# Substitutions in a minibinder against an HxlR-family regulator

The starting design was a 64-residue minibinder of three helices, modelled against an HxlR-family transcriptional regulator from Chitinophaga, or possibly one domain of that protein.

Target sequence: MKQTIPTKYTYCPVEHVTAIAGSRWKLIIVYVLRERTMRFGQLHAIVGDISAKVLTNCLRELEADEVLVRHAISPSRVEYSLTEKGRELVPILVELVKWDKKFFPAAVEKVA

Starting binder sequence: QLSNVEALFLLFVADADPDIEVTEAMYNRMKRAVERVAAKAGDDDVGAWLLEKLRRLRRRLRRQ

The predicted pose of the binder on its target:
Amino acid sequence: MKQTIPTKYTYCPVEHVTAIAGSRWKLIIVYVLRERTMRFGQLHAIVGDISAKVLTNCLRELEADEVLVRHAISPSRVEYSLTEKGRELVPILVELVKWDKKFFPAAVEKVA
Amino acid sequence: QLSNVEALFLLFVADADPDIEVTEAMYNRMKRAVERVAAKAGDDDVGAWLLEKLRRLRRRLRRQ
Repeated sequence: MKQTIPTKYTYCPVEHVTAIAGSRWKLIIVYVLRERTMRFGQLHAIVGDISAKVLTNCLRELEADEVLVRHAISPSRVEYSLTEKGRELVPILVELVKWDKKFFPAAVEKVA
Repeated sequence: QLSNVEALFLLFVADADPDIEVTEAMYNRMKRAVERVAAKAGDDDVGAWLLEKLRRLRRRLRRQ
């Protein structure tokens, strides 16, 4: 009865959180999609510094986690929008930014 | 200090939440990131959408 969950061989329960919150591309994708549905090229223009392959992988992973939905409107038009799960991430991200600003308030003004 | 994508992320958050204050230096960095996207977007309405967020933020900054 004193058997605890074997932690060294189990999946980390925060792996999804780390995989999403540790990727600035995924965070901005989620934030952008809260306001409007986007096509791939629109998202790529916004996240700009990554290859189309990296963006495709980010979108595929977010779709697999059911954070967004891929809408194949036609063979030539694919759009992305947030699920309810994805929309619930947005206020959490806002609170993380507020936390960061509270404890690192002069980051831009700091002489680095 | 901020990358382009970090600057855009902060713009989205600050536009949505007026409690998040932005310095003039951060605003200027956001402006450069938006101008880069607008140039890349061409005729797409994404550039116009981002420029309007900048205009809203600039008005907030001037009221400080």

The binder's first helix laid V5, L8, F9, F12 and V13 across a largely hydrophobic surface that included target I28, Y31, V32, I46 and V97. The following loop reached target K98 and K101, while V37 and K40 of the second helix rested on target A45. Further along, binder D44, D45 and K53 formed salt bridges with target R39, R36 and E35, respectively, with binder V46 and W49 adding nonpolar contact nearby.

Each round made substitutions in the best design so far, termed the parent. All structures, and every gain, loss or lack of change in binding, were computed estimates rather than measurements.

## 1. V5F, F9L and L10N

After V5F, F9L and L10N, predicted affinity was about the same, and the parent was retained. In the first helix, F5 added contact with target R24, while L9 kept target L27, I28 and Y31 but lost V97. Position 10 remained peripheral. Positions 5 and 9 appeared to tolerate other hydrophobic residues, although opposing effects could have cancelled.

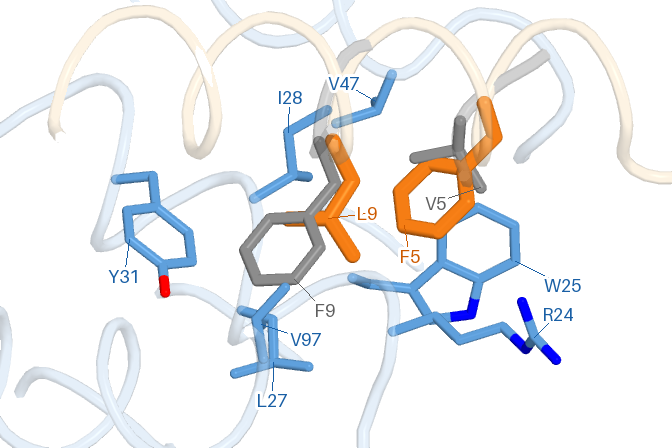
Binder V5F and F9L near target R24, W25, I28, Y31 and V97, with old side chains in gray, new ones in orange and target residues in blue. Each close-up shows one of several predicted models, with close polar atoms joined by dashes; the discussion ignores those that don't recur across predictions.

## 2. V13F, E21A and L50D

The variant carrying V13F, E21A and L50D was predicted to bind far worse than the parent. It could not be placed reliably on the target, so its contacts were unknown. Phenylalanine may have crowded the site V13 occupied against target Y31 and V97, or a charge at position 50 may have destabilized the binder's third helix.

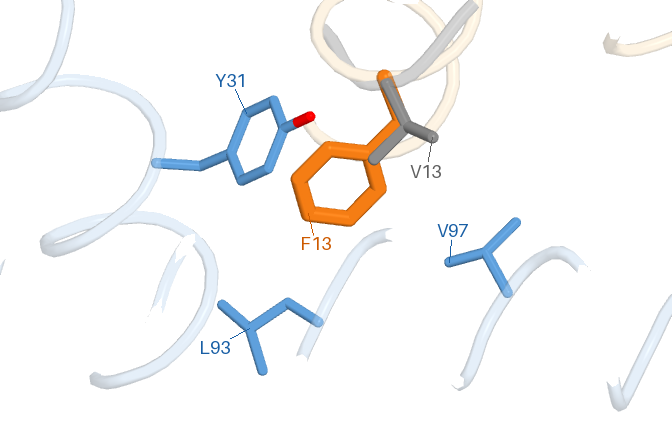
Binder V13F, laid onto the parent's pose, with target Y31, L93 and V97.

## 3. K40R

With K40R, the binder was expected to outbind the parent, and it became the new parent. Arginine in the second helix kept the contact with target A45 and extended to G48, although binder V46 lost target M38. The longer side chain, with its flat guanidinium group, probably covered this edge of the site better.

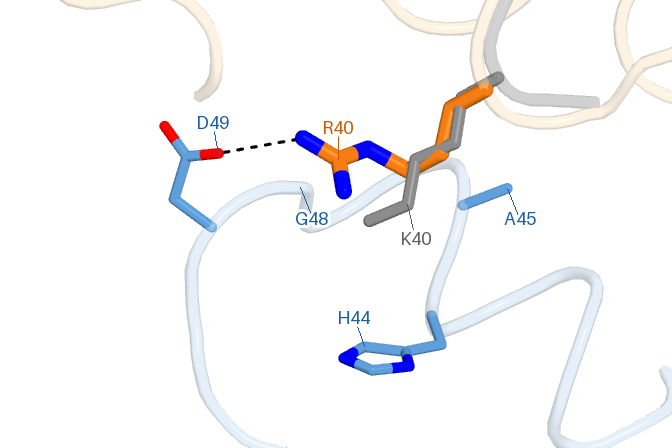
Binder K40R beside target H44, A45 and G48.

## 4. L8H, F12Y and R29L

For L8H, F12Y and R29L, the computed verdict was much weaker binding. Position 8 shifted from target I46 to I28, Y12 kept the phenylalanine's partners, and L29 only grazed target V108. Added polarity on the first helix's hydrophobic face was a plausible cause, but no substitution was isolated.

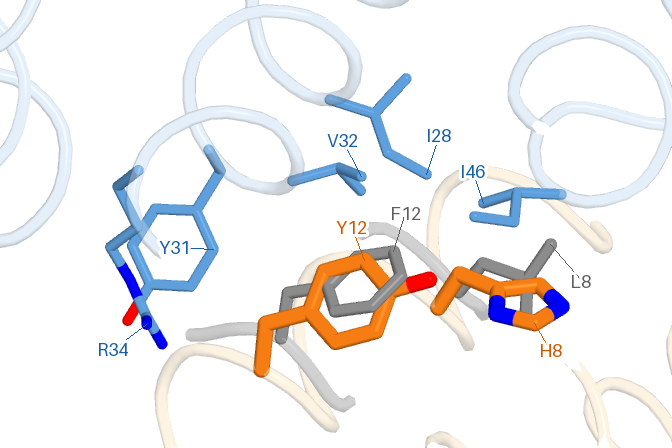
Binder F12Y and L8H among target I28, Y31, V32 and I46.

## 5. F12L, D17H and A41L

After F12L, D17H and A41L, predicted affinity was higher, and all three were carried forward. L12 kept target Y31 and V32 but released I28, and H17 stayed against target V94 without the former salt bridge to K98. L41 rested firmly on target A45, which alanine had only brushed, and binder V46 gained target M38 and Q42. Closer packing there may have outweighed the losses, though credit belonged to the set.

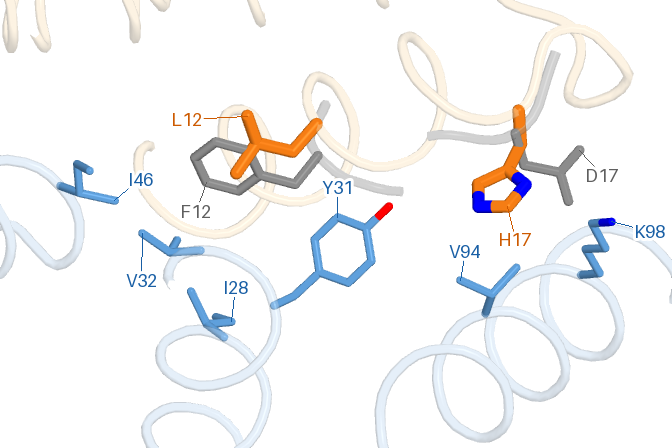
Binder F12L and D17H with target Y31, V32, V94 and K98.

## 6. L2N, F9Q and E21L

The variant with L2N, F9Q and E21L was a worse binder than the parent in the model. Binder position 2 lost target V111, and position 21 lost a backbone hydrogen bond to target K101. Q9 lay against target L27, I28 and Y31 but missed V97. Since leucine had also missed V97 without evident cost, any penalty at position 9 more likely reflected the amide's polarity.

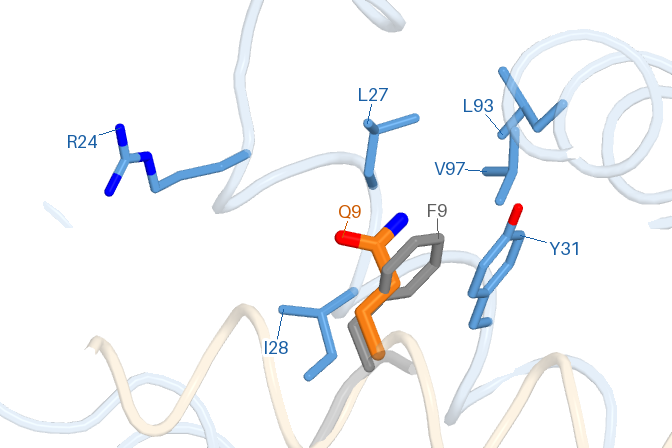
Binder F9Q among target L27, I28, Y31 and V97.

## 7. L8A, L12N and D44E

With L8A, L12N and D44E, the binder was expected to fall far short of the parent. A8 scarcely reached target I46, and N12 gave up target V32 while hydrogen bonding to R34. In the loop before the third helix, E44 lost both target R39 and Q42. The new polar bonds apparently could not make up for these losses.

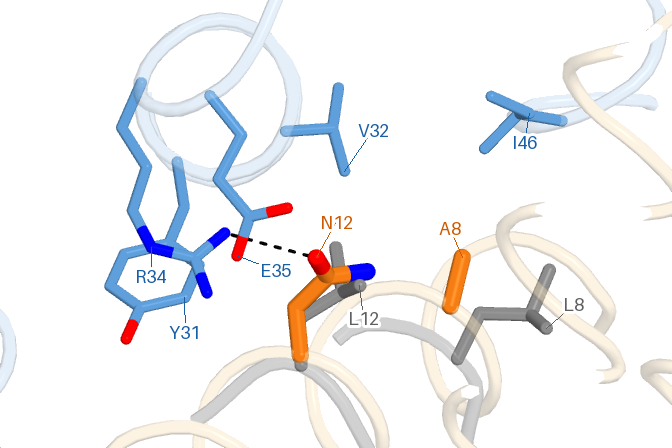
Binder L12N and L8A near target Y31, V32, R34 and I46.

## 8. V37A, D44E and D45F

For V37A, D44E and D45F, the predicted result was a large loss of binding. A37 withdrew from target I46 and only skimmed A45, while F45 touched target R36 but could not form a salt bridge. E44 again found no steady partner, suggesting that the shorter reach of aspartate mattered as well as its charge.

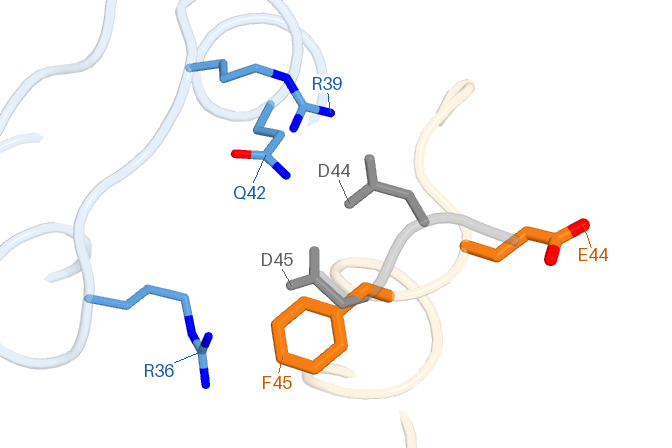
Binder D45F and D44E beside target R36, R39 and Q42.

## 9. A16I, R29W and W49Y

After A16I, R29W and W49Y, computed affinity was much lower. Binder I16 and W29 made only glancing contacts. In the third helix, Y49 preserved the hydrogen bond to target E35 and the contact with R36, but lost the packing against E35 and M38. The broader indole may have been needed to cover this patch.

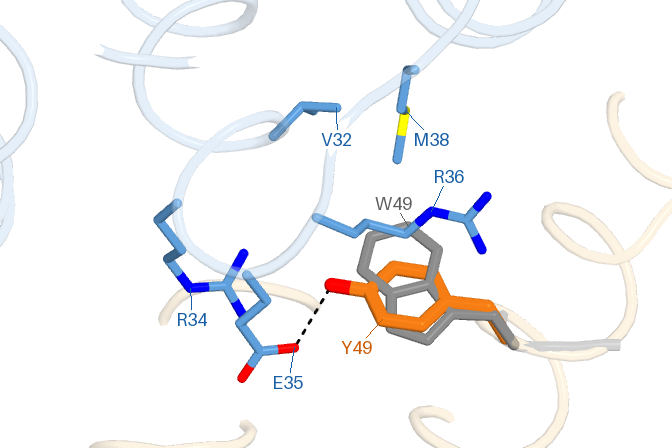
Binder W49Y with target E35, R36 and M38.

## 10. H17L, D19W and V46H

The variant bearing H17L, D19W and V46H was predicted to be a far poorer binder. L17 still met target V94, while W19 traded a salt bridge with target K98 for packing against K98 and K101. H46 hydrogen bonded to target R36, Q42 and the T37 backbone but lost I46. A small hydrophobic residue perhaps suited that site better.

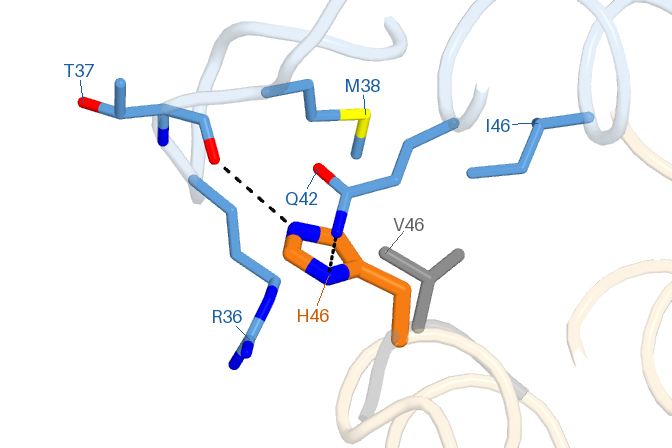
Binder V46H among target R36, T37, M38, Q42 and I46.

## 11. D19E

With D19E, the binder was expected to track the parent closely, and the substitution was not kept in this round. Glutamate preserved the salt bridge to target K98 and also lay along its side chain. This loop position seemed to accept either acid.

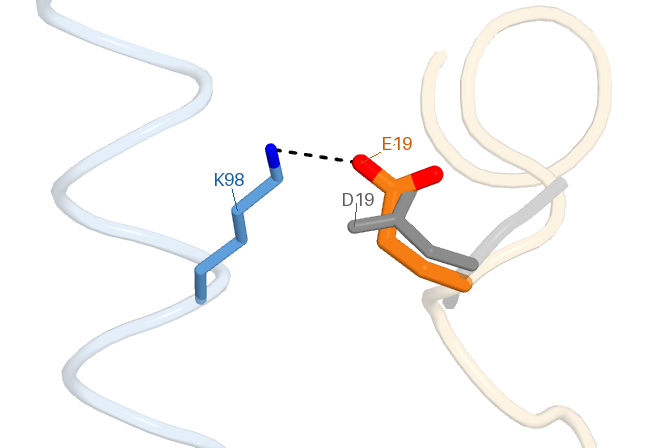
Binder D19E beside target K98.

## 12. D45Y

For D45Y, the modelled verdict was weaker binding. Tyrosine at the start of the third helix leaned on target R36, but the salt bridge to that arginine and the hydrogen bond to target Q42 disappeared. As a lone substitution, it suggested that an aromatic ring was a poor replacement for the complementary charge.

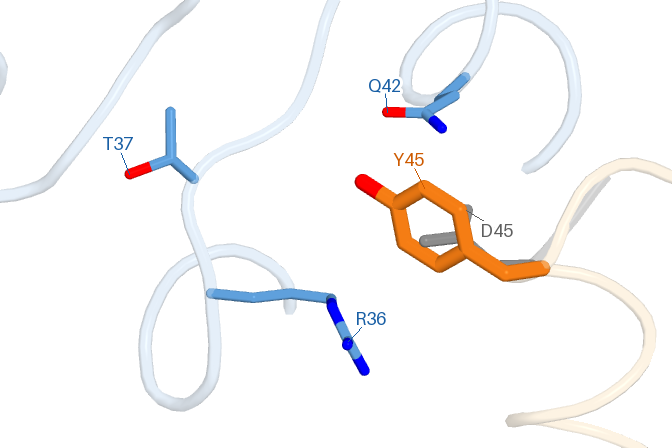
Binder D45Y with target R36 and Q42.

## 13. E6D

After E6D, predicted affinity was essentially unchanged, and the parent stood. The shorter acid in the first helix lost its salt bridge to target R24 and only grazed R24 and I28. That ion pair evidently contributed little, perhaps because water competed for it.

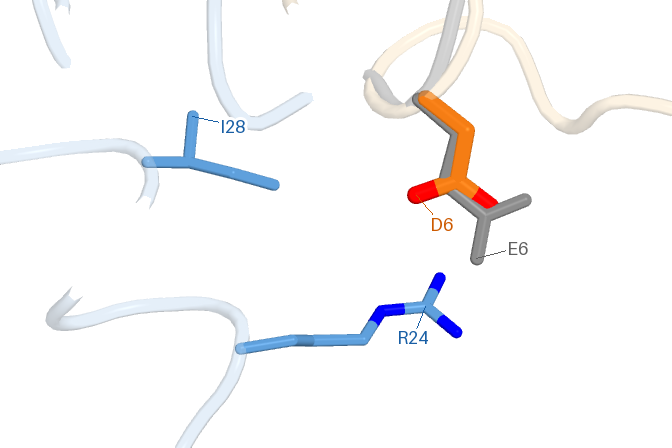
Binder E6D near target R24 and I28.

## 14. I20T

The I20T variant was about as good a binder as the parent in the model, and was not adopted. Threonine gave up packing against target K98 and K101, and binder D19 lost its salt bridge to K98. Contacts between this loop and the flexible lysines therefore appeared dispensable.

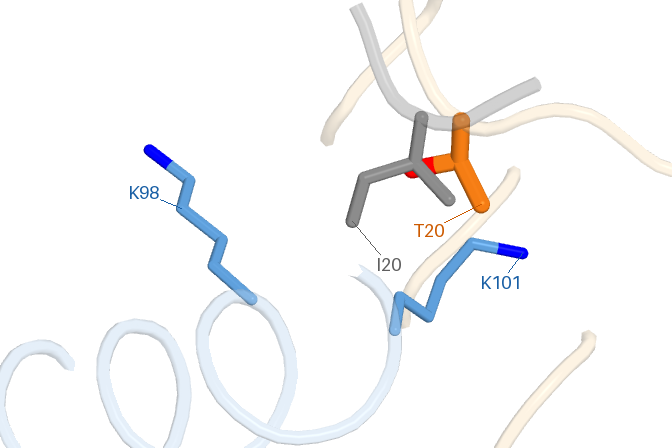
Binder I20T beside target K98 and K101.

## 15. L8Y

With L8Y, the binder was expected to underperform the parent by a wide margin. Tyrosine touched target I46 just as leucine had, so the contacts alone did not explain the loss. Together with the histidine and alanine variants, the result suggested a close requirement for leucine's size and nonpolar shape.

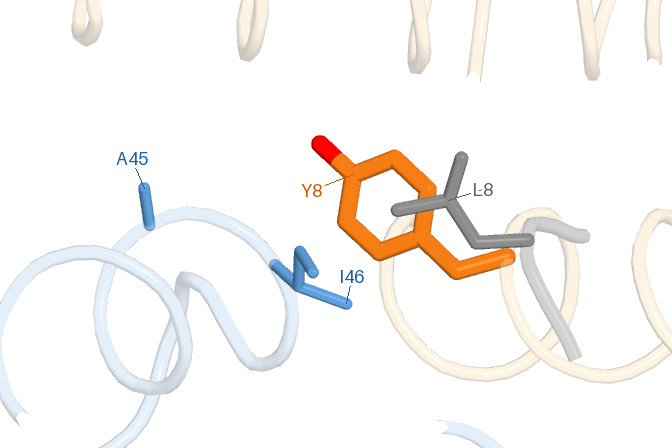
Binder L8Y against target A45 and I46.

## 16. A16Y, H17M and D44T

For A16Y, H17M and D44T, the computed verdict was a steep decline in binding. Y16 gained packing against target R34 and V94, and M17 spread to target V97 and K98. T44, however, lost target R39 and Q42, as glutamate had. That recurring loss pointed to position 44, although the added bulk may also have contributed.

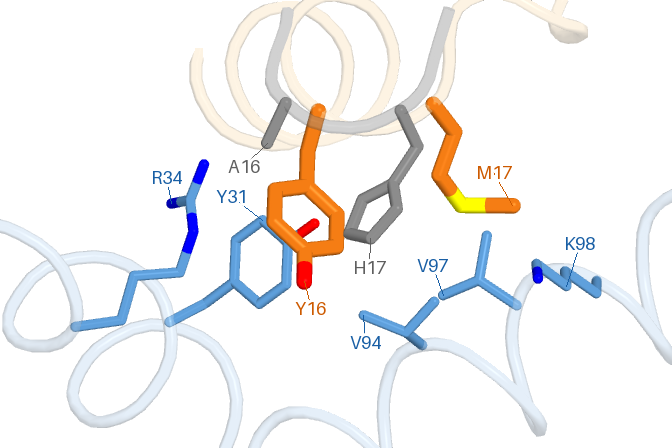
Binder H17M and A16Y with target R34, V94, V97 and K98.

## 17. V37K

After V37K, predicted affinity was far lower. Lysine in the second helix hydrogen bonded to the backbone of target A45 and I46 and still touched I46, but no longer packed against A45. Those bonds probably failed to repay the cost of placing a charge in a nonpolar contact.

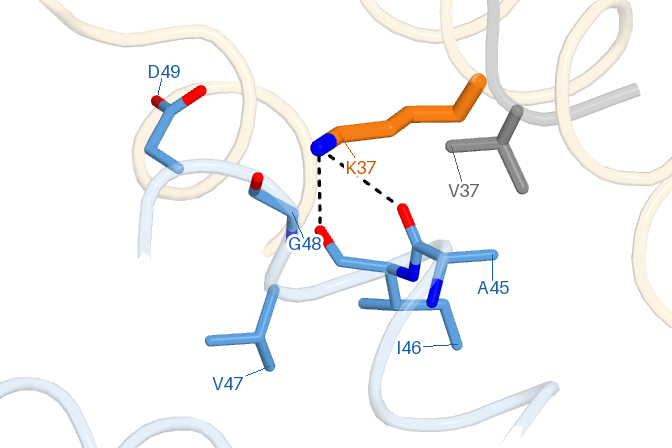
Binder V37K beside target A45 and I46.

## 18. V5G, A16D and D19E

The variant with V5G, A16D and D19E was predicted to be a better binder than the parent, and all three were kept. G5 retained only faint contact with target I28 and V47, and E19 maintained the salt bridge to target K98. Where alanine had hardly engaged, D16 formed a hydrogen bond to target Y31 and a salt bridge to R34, despite the nearby acid E35. Since D19E alone had been neutral, A16D was a plausible source of the gain, but it was not separated from V5G.

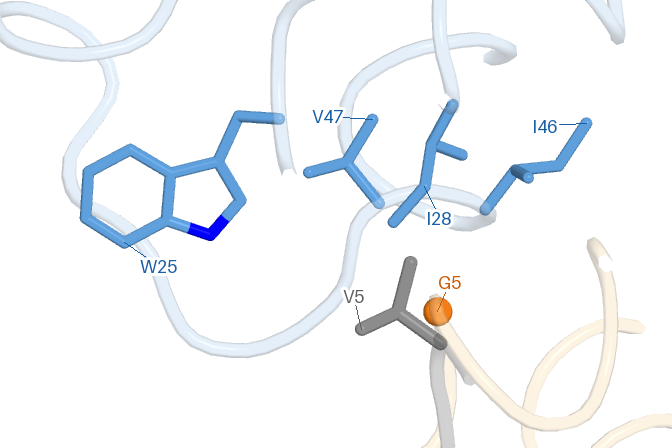
Binder V5G near target I28, I46 and V47.

## The final design and what the predictions favored

The last variant was the best overall, combining V5G, F12L, A16D, D17H, D19E, K40R and A41L. It had a confidently modelled interface and was predicted to bind far better than the starting design.

Final binder sequence: QLSNGEALFLLLVADDHPEIEVTEAMYNRMKRAVERVAARLGDDDVGAWLLEKLRRLRRRLRRQ

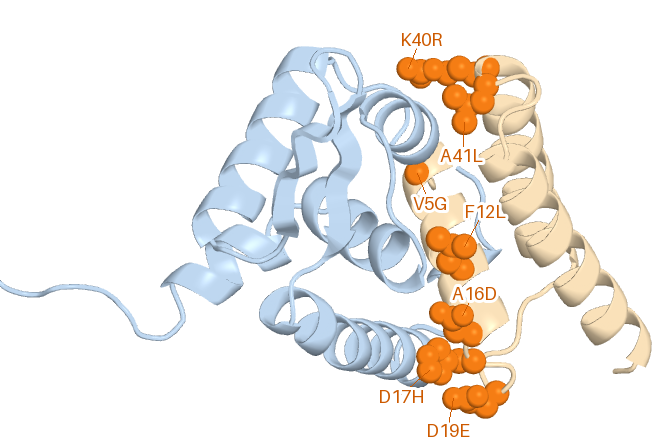
The final complex, with the target in pale blue, the binder in pale orange and side chains that differ from the start as orange spheres.

The predictions favored a nonpolar first-helix face against target I28, Y31, V32, I46 and V97, with leucine at binder positions 8 and 12, phenylalanine or leucine at 9, and valine at 13. Around target M38, Q42, A45 and I46, they favored binder V37, R40, L41 and V46, with W49 spanning target E35, R36 and M38. Short acids suited the target's arginines: binder D44 for R39, D45 for R36 and, more tentatively, D16 for R34. Binder positions 5, 6, 19 and 20 allowed more latitude.

The clearest things to avoid, each tested alone, were tyrosine at binder position 8 or 45 and lysine at 37. Grouped substitutions also argued against replacing D44, even with glutamate, and against adding polar groups to the hydrophobic face. Extra hydrogen bonds generally did not rescue predicted binding when nonpolar packing was given up.